The target is a copper chaperone from Marininema.

Target sequence: MAITVLNVKGMSCDHCKASITGALEKISGVDKVTVDIDAGIAIVEHQETISDINILKEAIEEQGYDVEEG

Starting antibody Fv, with its heavy (H:) and light (L:) chains each numbered sequentially: VH: QVQLVQSGAEVKKPGSSVKVSCKASGYTSSLGIINWVRQAPGQGLEWMGRISSLYQDADYNGKFKGRVTITADKSTSTAYMELSSLRSEDTAVYYCARFRPGIGFSDYWGQGTLVTVSS VL: DIVMTQTPLSLPVTPGEPASISCRSSKSLVDSYGYTSLYWYLQKPGQSPQLLIYQASNRLSGVPDRFSGSGSGTDFTLKISRVEAEDVGVYYCAQKDEDTVTFGGGTKVEIK

In silico complex, binder last:
Amino acid sequence: MAITVLNVKGMSCDHCKASITGALEKISGVDKVTVDIDAGIAIVEHQETISDINILKEAIEEQGYDVEEG
Amino acid sequence: QVQLVQSGAEVKKPGSSVKVSCKASGYTSSLGIINWVRQAPGQGLEWMGRISSLYQDADYNGKFKGRVTITADKSTSTAYMELSSLRSEDTAVYYCARFRPGIGFSDYWGQGTLVTVSS
Amino acid sequence: DIVMTQTPLSLPVTPGEPASISCRSSKSLVDSYGYTSLYWYLQKPGQSPQLLIYQASNRLSGVPDRFSGSGSGTDFTLKISRVEAEDVGVYYCAQKDEDTVTFGGGTKVEIK
Repeated sequence: MAITVLNVKGMSCDHCKASITGALEKISGVDKVTVDIDAGIAIVEHQETISDINILKEAIEEQGYDVEEG
Repeated sequence: QVQLVQSGAEVKKPGSSVKVSCKASGYTSSLGIINWVRQAPGQGLEWMGRISSLYQDADYNGKFKGRVTITADKSTSTAYMELSSLRSEDTAVYYCARFRPGIGFSDYWGQGTLVTVSS
Repeated sequence: DIVMTQTPLSLPVTPGEPASISCRSSKSLVDSYGYTSLYWYLQKPGQSPQLLIYQASNRLSGVPDRFSGSGSGTDFTLKISRVEAEDVGVYYCAQKDEDTVTFGGGTKVEIK
């Protein structure tokens, strides 16, 4: 099991949280997603089969949010 | 920094098909979401459809449904738009545009590809 | 389908004077997240469209502050406080809902 923390800009509401969570959960190998709006982060617990974390960033970016490397 | 480079101009006969390519290059070559927009001579912008390179799903303007196919190849950072059963009114400049996160819409545009349909 | 109506179709201007372009949508452009998905583009002669304003009122970095967007719901305006020669071209509003994009018909700004 691996944990990736992504800095997400522009989150402002619970609906943003649901959108990001849903996009990440569509990726095979994602086990758990925790979104902290106030901290501006998404915490992704995932299998080691996800070797390129850019797939996680792309999922969040497609929802309209910038992702910074943490 | 991101550049979208499209394939060259084409002259086509009515009833044929055209496939326009759009390659992302530069510092980052990720495709992301690619939109296709066309512009007939002297006319406005018309959205044709989009593709998510991550999920490999496409959405189309219903006006073009059945004639347009949009695809993406992540390994080459290239998106494609194919328009079939060409008519003279399909003569236009075809643009690709890349979705920019944070902005929430397309900010990076290709140079355009002129497709001329004539007998 | 959402219809986007721009007025005027043609806007001849004298340099240094203000210009105002209207865009109306057939349906509210407030999305499910509360954002207004309305965008303004400029297409200069012979060029690809370039984004000026996103989400109704936000200027893209590098866009001069003489450009401003306003409006909400269905009624939107792009203003140029003092038109310069480099501002000529066709202005388009655009909307994005969940899966589709619609452009307005365009407003041609030219120097008279």

All structures and binding outcomes here come from computation, not measurement.

## Round 1

Q: Is H:L54Y + H:P101R a gain or a loss for binding?

A: A large predicted loss, so we keep the starting design. There, H:Leu54 in CDR-H2 rests against the target's helical Glu58 and Ala59, and H:Pro101 in CDR-H3 against its loop residues Gly64 and Tyr65. The variant cannot be placed reliably, and either larger side chain could be responsible.

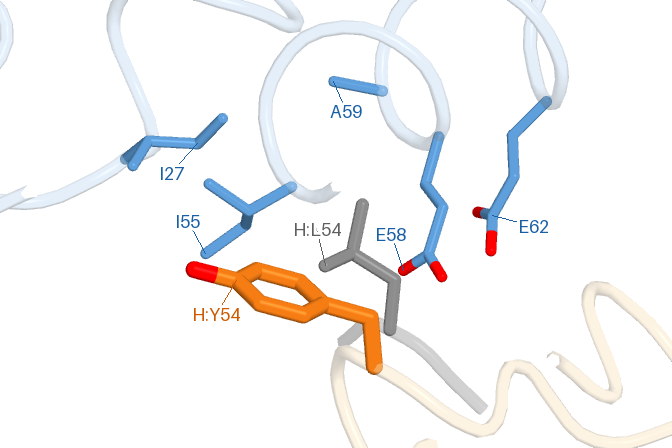
H:L54Y overlaid on the earlier pose near target Glu58 and Ala59, with the old side chain gray, the new one orange and target residues blue. Only one of the repeated predictions is pictured each time, with dashes for its possible hydrogen bonds; the text goes by what most predictions agree on, which may be fewer bonds.

## Round 2

Q: Would H:S30R + H:L54Y compromise the binder's hold?

A: Yes, severely, the prediction says, and both swaps are dropped. H:Ser30 in CDR-H1 only grazes target Glu58 beforehand, and no dependable pose emerges afterward. The tyrosine shared with round 1 may crowd the target helix, though it is never tested alone.

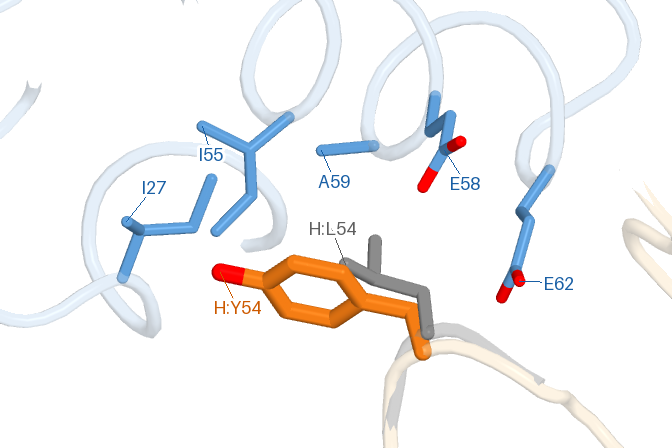
H:L54Y overlaid on the earlier pose, among target Ile55, Glu58, Ala59 and Glu62.

## Round 3

Q: Is it true that H:P101E + H:G102P binds more poorly than the best design so far?

A: No, predicted binding is comparable, and the starting design stays. H:Glu101 gives up the packing on target Gly64 and Tyr65. H:Gly102's backbone hydrogen bond to Gly64 also goes, but H:Pro102 now lies against Tyr65, which may compensate.

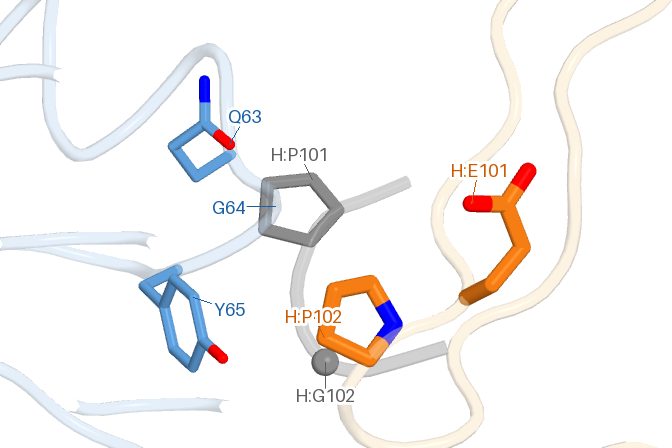
H:P101E + H:G102P near target Gln63, Gly64 and Tyr65, with the old binder overlaid on the new pose.

## Round 4

Q: What does H:S52T + L:Y35E do to target engagement?

A: It is predicted to weaken it greatly, and the pair is discarded. H:Ser52 in CDR-H2 normally hydrogen-bonds to target Glu62, while L:Tyr35 in CDR-L1 has no lasting contact. The variant has no trustworthy pose, so we cannot tell whether the added methyl or the new charge is at fault.

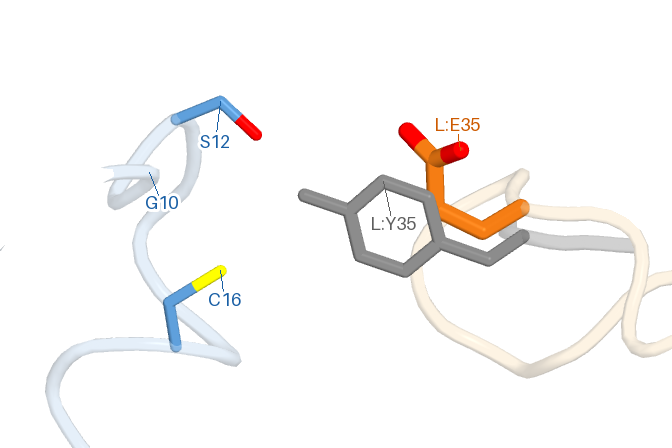
L:Y35E overlaid on the earlier pose, with target Gly10, Ser12 and Cys16.

## Round 5

Q: Would you call H:G32I + H:G102N a gain or a loss?

A: A heavy computed loss, and neither swap is kept. H:Gly32 in CDR-H1 brushes target Glu62, and H:Gly102 bonds to the Gly64 backbone. With both replaced, the binder's position becomes uncertain. Glycine allows close approaches and unusual backbone angles, which either site may need.

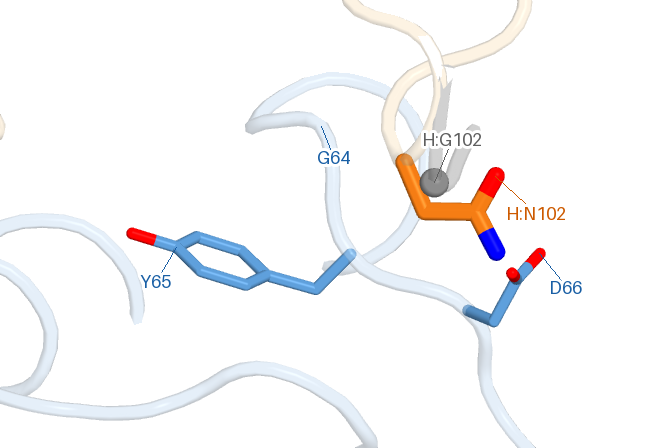
H:G102N overlaid on the earlier pose, beside target Gly64, Tyr65 and Asp66.

## Round 6

Q: Is H:L54N + H:G102R likely to loosen the binder's grip?

A: Yes, the modelled grip is far weaker, so both are set aside. A polar amide replaces the leucine against target Glu58 and Ala59, and a long charged chain replaces the glycine beside Gly64. Either could spoil the fit, but there is no reliable pose to check.

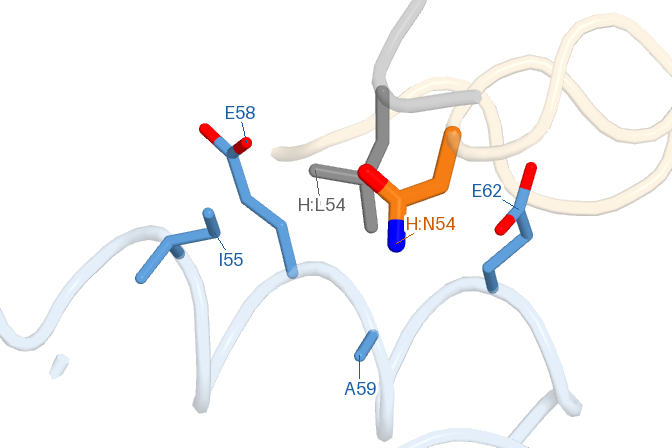
H:L54N with target Ile55, Glu58, Ala59 and Glu62.

## Round 7

Q: A colleague thinks H:S52Y + L:Y35S binds more poorly than the best design so far. Do you agree?

A: The prediction agrees, by a wide margin, and the starting design stands. A bulky ring replaces the small serine that bonds to target Glu62, and the light chain loses a ring. As in round 4, the pose is unresolved and the two effects cannot be separated.

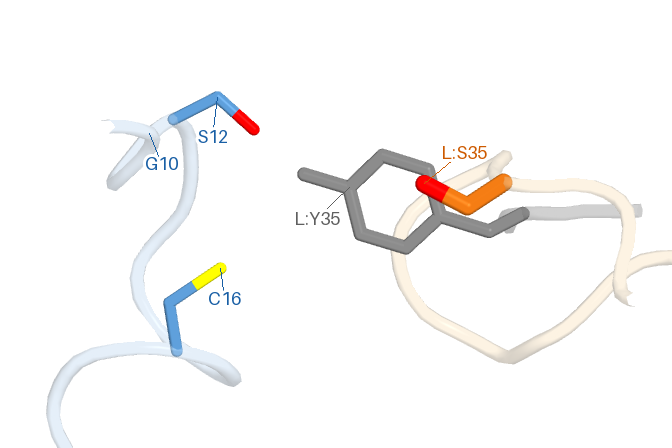
L:Y35S overlaid on the earlier pose, with target Gly10, Ser12 and Cys16.

## Round 8

Q: What consequence do you expect from H:I33L?

A: Stronger predicted engagement, making this the best design so far. H:Ile33 in CDR-H1 presses on target Glu62, whereas leucine only skims it, so that contact does not explain the gain. Perhaps moving the side chain's branch away from the backbone helps the loop settle.

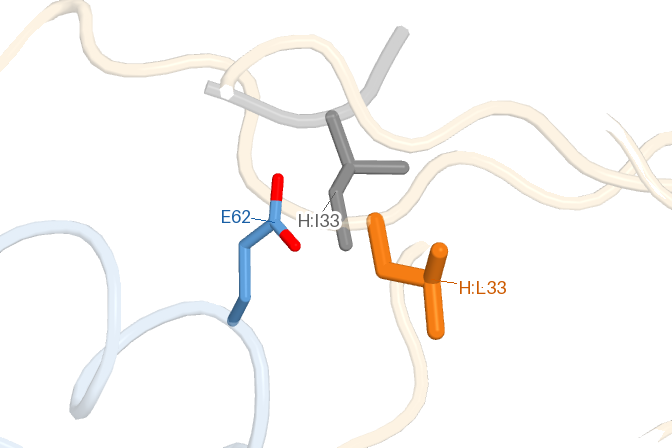
H:I33L beside target Glu62.

## Round 9

Q: With H:Leu33 carried forward, is H:F99I + H:G102P a gain or a loss?

A: A large predicted loss, and we drop it. In CDR-H3, H:Ile99 loses the phenylalanine's faint contact with target Gly64. H:Pro102 leans on His15 and Tyr65, where glycine now only brushes Gly10, Gly64 and Tyr65. However, H:Ile103 loses its backbone bond to target Gly10 and its packing on Ser12, and H:Phe105 leaves Lys9, suggesting that the loop shifts.

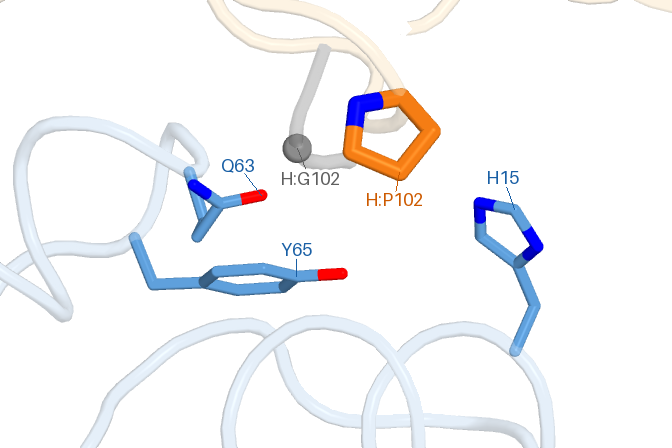
H:G102P near target His15, Gln63 and Tyr65, with the old binder overlaid on the new pose.

## Round 10

Q: Would H:Y55F + H:G102P compromise the hold?

A: Yes, the computed hold weakens, and the pair is rejected. H:Tyr55 in CDR-H2 hydrogen-bonds to the target's Ala23 backbone and rests on Lys26; phenylalanine trades that bond for packing on Ile27. H:Pro102 makes no stable contact. Although H:Arg100 gains a bond to the target's Gly64 backbone, H:Ile103 loses its Gly10 bond and H:Phe105 leaves Lys9 and Asp66. The echo of round 9 casts suspicion on the proline.

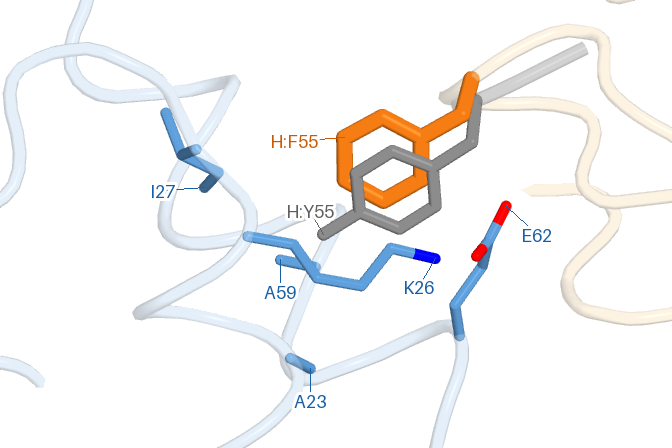
H:Y55F with target Ala23, Lys26 and Ile27.

## Round 11

Q: Is it true that H:S53G + H:G102Q binds less well than the best design so far?

A: Yes, far less well by prediction, so neither stays. H:Ser53 bonds through its backbone to target Glu62, and H:Gly102 sits close to two target loops. The variant finds no convincing pose; a floppier CDR-H2 or a crowded CDR-H3 could be why.

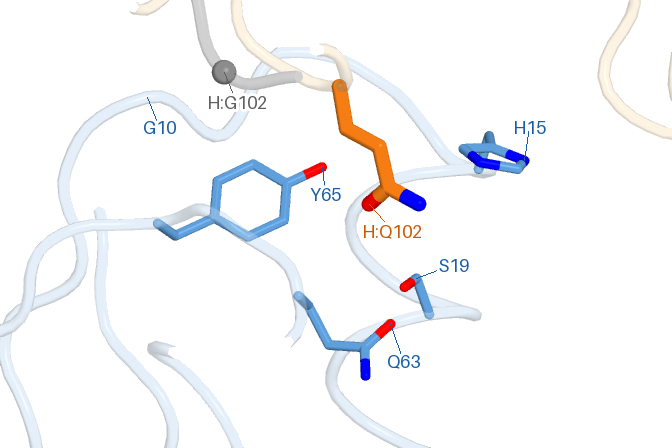
H:G102Q overlaid on the earlier pose, among target Gly10, His15, Gln63 and Tyr65.

## Round 12

Q: How does engagement respond to H:Y55L + H:F105A?

A: It is predicted to weaken, and both swaps are dropped. H:Leu55 loses the bond to target Ala23 and scarcely reaches Lys26, whose salt bridge with H:Asp57 also disappears. H:Phe105 in CDR-H3 covers target Lys9, Gly10, Tyr65 and Asp66, while alanine holds none of them. Lost aromatic surface at either site is a plausible cause.

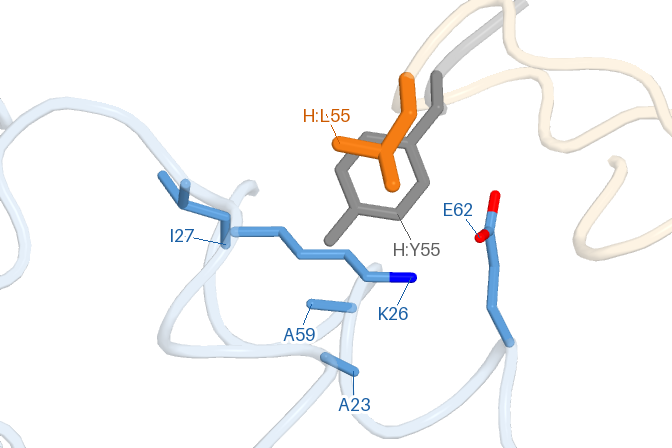
H:Y55L with target Ala23, Lys26 and Ile27.

## Round 13

Q: In your view, is H:L54M + H:R98G a gain or a loss?

A: A steep modelled loss, so it is not kept. H:Leu54 now nestles against target Ile55, Glu58 and Ala59, with a backbone bond to Glu62, while H:Arg98 in CDR-H3 just reaches Glu61. The variant cannot be positioned with confidence. Flexible methionine may fit less snugly, or removing arginine may unsettle CDR-H3.

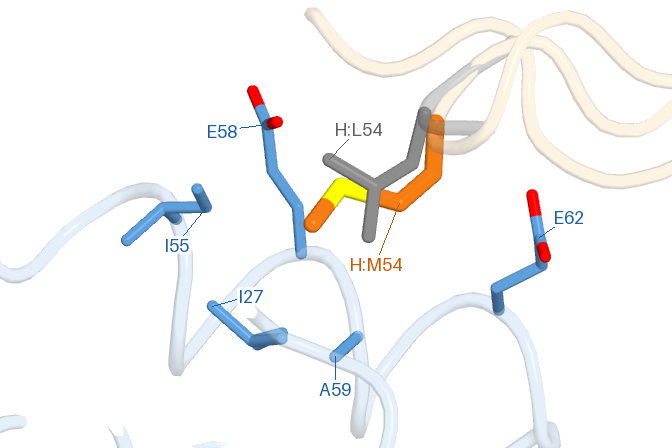
H:L54M among target Ile27, Ile55, Glu58, Ala59 and Glu62.

## Round 14

Q: Is H:Y55F + H:P101Q likely to compromise the hold?

A: No, the hold is predicted to tighten, and both join the best design so far. H:Phe55 again gives up the target Ala23 bond and lies against Lys26 and nonpolar Ile27. H:Gln101 keeps proline's current contacts with Gln63 and Gly64, adding Tyr65 and a backbone bond to Gly64. H:Gly102 also bonds to that backbone, and H:Ser53 gains a bond to Glu62. Unlike proline, glutamine has a backbone NH and freedom to turn, which may help, but neither swap is isolated.

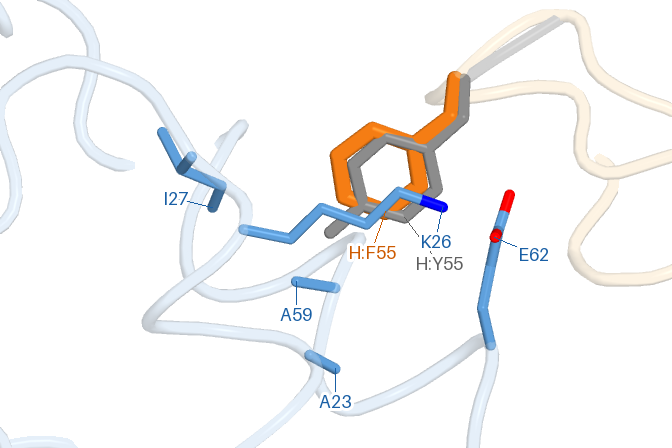
H:Y55F with target Ala23, Lys26, Ile27, Ala59 and Glu62.

## Round 15

Q: A colleague expects H:T28S + H:D57E to bind more poorly than the best design so far. Is that so?

A: No, predicted binding is stronger, and both are carried forward. H:Ser28 in CDR-H1 brushes target Glu61, where threonine has no regular contact. H:Glu57 in CDR-H2 keeps the salt bridge to Lys26, perhaps more comfortably with its longer reach. Yet H:Ser53 loses its new bond to Glu62 and H:Gln101 leaves Gln63, so the contacts do not clearly explain the gain.

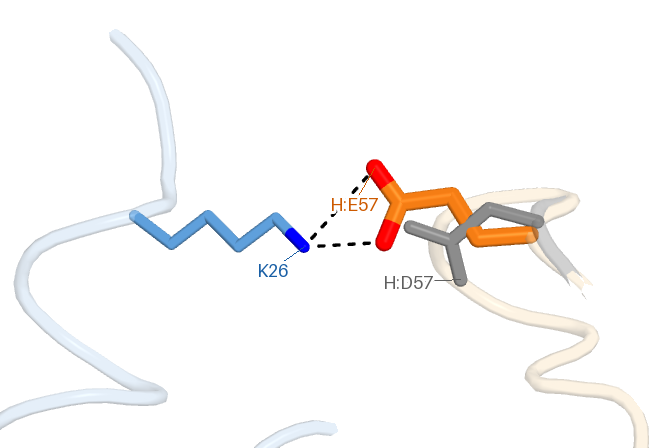
H:D57E beside target Lys26.

## Round 16

Q: What would you predict for H:S28E + H:G32R?

A: Much weaker computed engagement, and we discard the pair. H:Glu28 exchanges a light touch on target Glu61 for a place near Asp66, where like charges probably repel. H:Arg32 lies against Glu61 and Glu62, making more contact than glycine, but may displace its neighbours: H:Ser30 loses its bond to Glu61, H:Leu33 its packing on Glu62, and H:Gly102 its bond to Gly64.

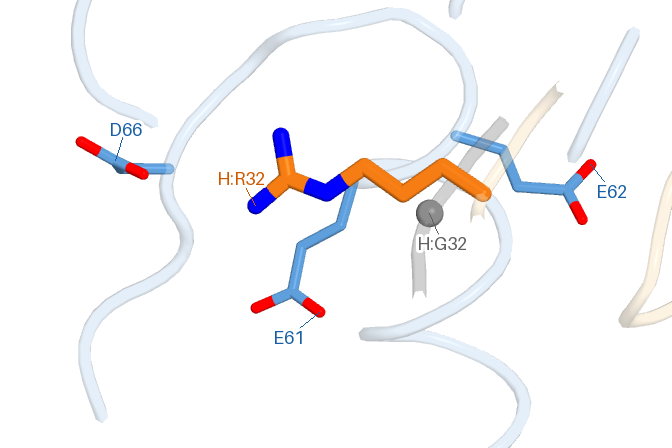
H:G32R with target Glu61, Glu62 and Asp66.

## Round 17

Q: Does binding gain or lose with H:Q101L + L:D31E?

A: It is predicted to lose, so neither is adopted. H:Leu101 keeps the backbone bond to target Gly64 but not the packing on Gly64 and Tyr65. In CDR-L1, L:Asp31 hydrogen-bonds to target His15, which the longer glutamate merely grazes. Either loss may outweigh H:Phe105's added contact with Gly10.

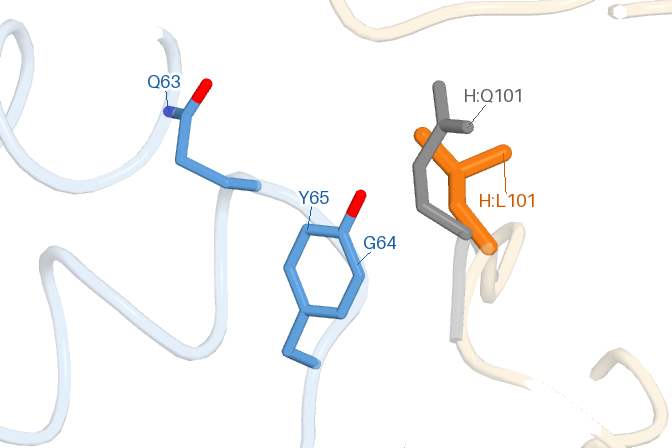
H:Q101L with target Gln63, Gly64 and Tyr65.

## Round 18

Q: Would L:Y35N loosen the binder's hold?

A: Yes, greatly, in the prediction, and tyrosine stays. Both side chains rest on target His15, while H:Ile103 gains packing on Gly10 and H:Phe105 leaves Asp66. These modest changes hardly explain so large a drop. The ring may support the neighbouring loops, which would also fit rounds 4 and 7.

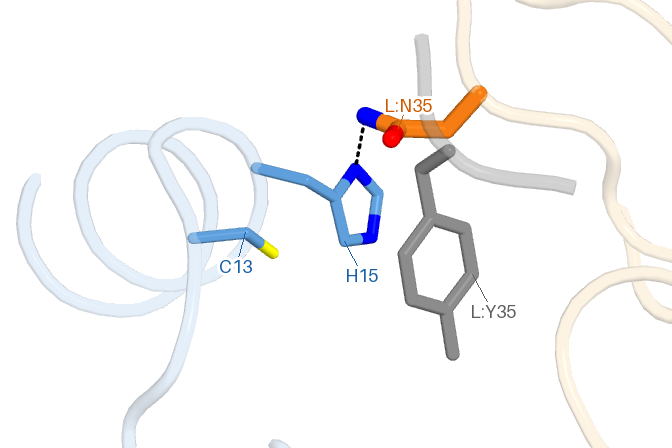
L:Y35N with target Cys13 and His15.

## What this target wants

The best design overall carries H:T28S + H:I33L + H:Y55F + H:D57E + H:P101Q. It has a confidently modelled interface and is predicted to bind far better than the start.

Final sequence: VH: QVQLVQSGAEVKKPGSSVKVSCKASGYSSSLGLINWVRQAPGQGLEWMGRISSLFQEADYNGKFKGRVTITADKSTSTAYMELSSLRSEDTAVYYCARFRQGIGFSDYWGQGTLVTVSS VL: DIVMTQTPLSLPVTPGEPASISCRSSKSLVDSYGYTSLYWYLQKPGQSPQLLIYQASNRLSGVPDRFSGSGSGTDFTLKISRVEAEDVGVYYCAQKDEDTVTFGGGTKVEIK

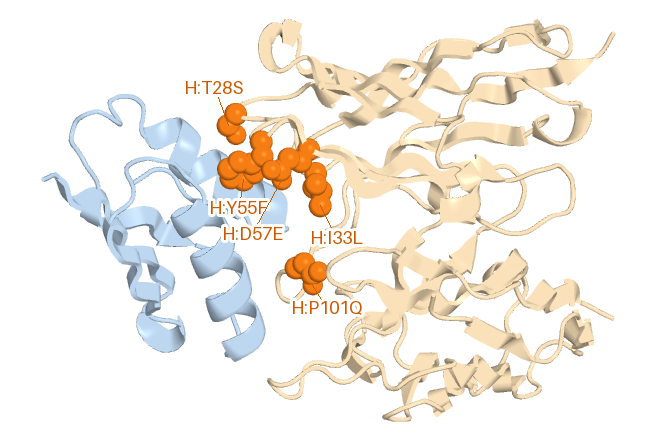
The final complex, with the target pale blue, the binder pale orange and side chains that differ from the start as orange spheres.

Along the target's acidic helix, the predictions favor small hydrogen-bonding residues beside leucines. H:Ser30 bonds to Glu61, H:Ser52 and the backbones of H:Ser53 and H:Leu54 bond to Glu62, and H:Leu33 and H:Leu54 supply packing. Framework H:Lys74 pairs with Glu58. At target Lys26 and Ile27, they favor an aromatic H:Phe55, with acidic H:Glu57 meeting the lysine.

Against the target's loops, they favor a close-lying CDR-H3 backbone, with H:Gln101 and H:Gly102 bonding to Gly64 and H:Ile103 to Gly10. H:Arg100 pairs with Asp66, and the H:Phe105 ring covers Lys9 and Asp66. Around target His15, they favor short, acidic L:Asp31 and aromatic L:Tyr33 and L:Tyr35.

The predictions argue against replacing L:Tyr35, H:Ser52 or H:Leu54, enlarging H:Gly32 or H:Gly102, stripping the heavy chain's contacting rings, or placing an acid near target Asp66. Replacing H:Gly102 breaks even just once, with proline. Only H:I33L and L:Y35N are tested alone, so the other preferences are inferred from paired swaps and modelled contacts.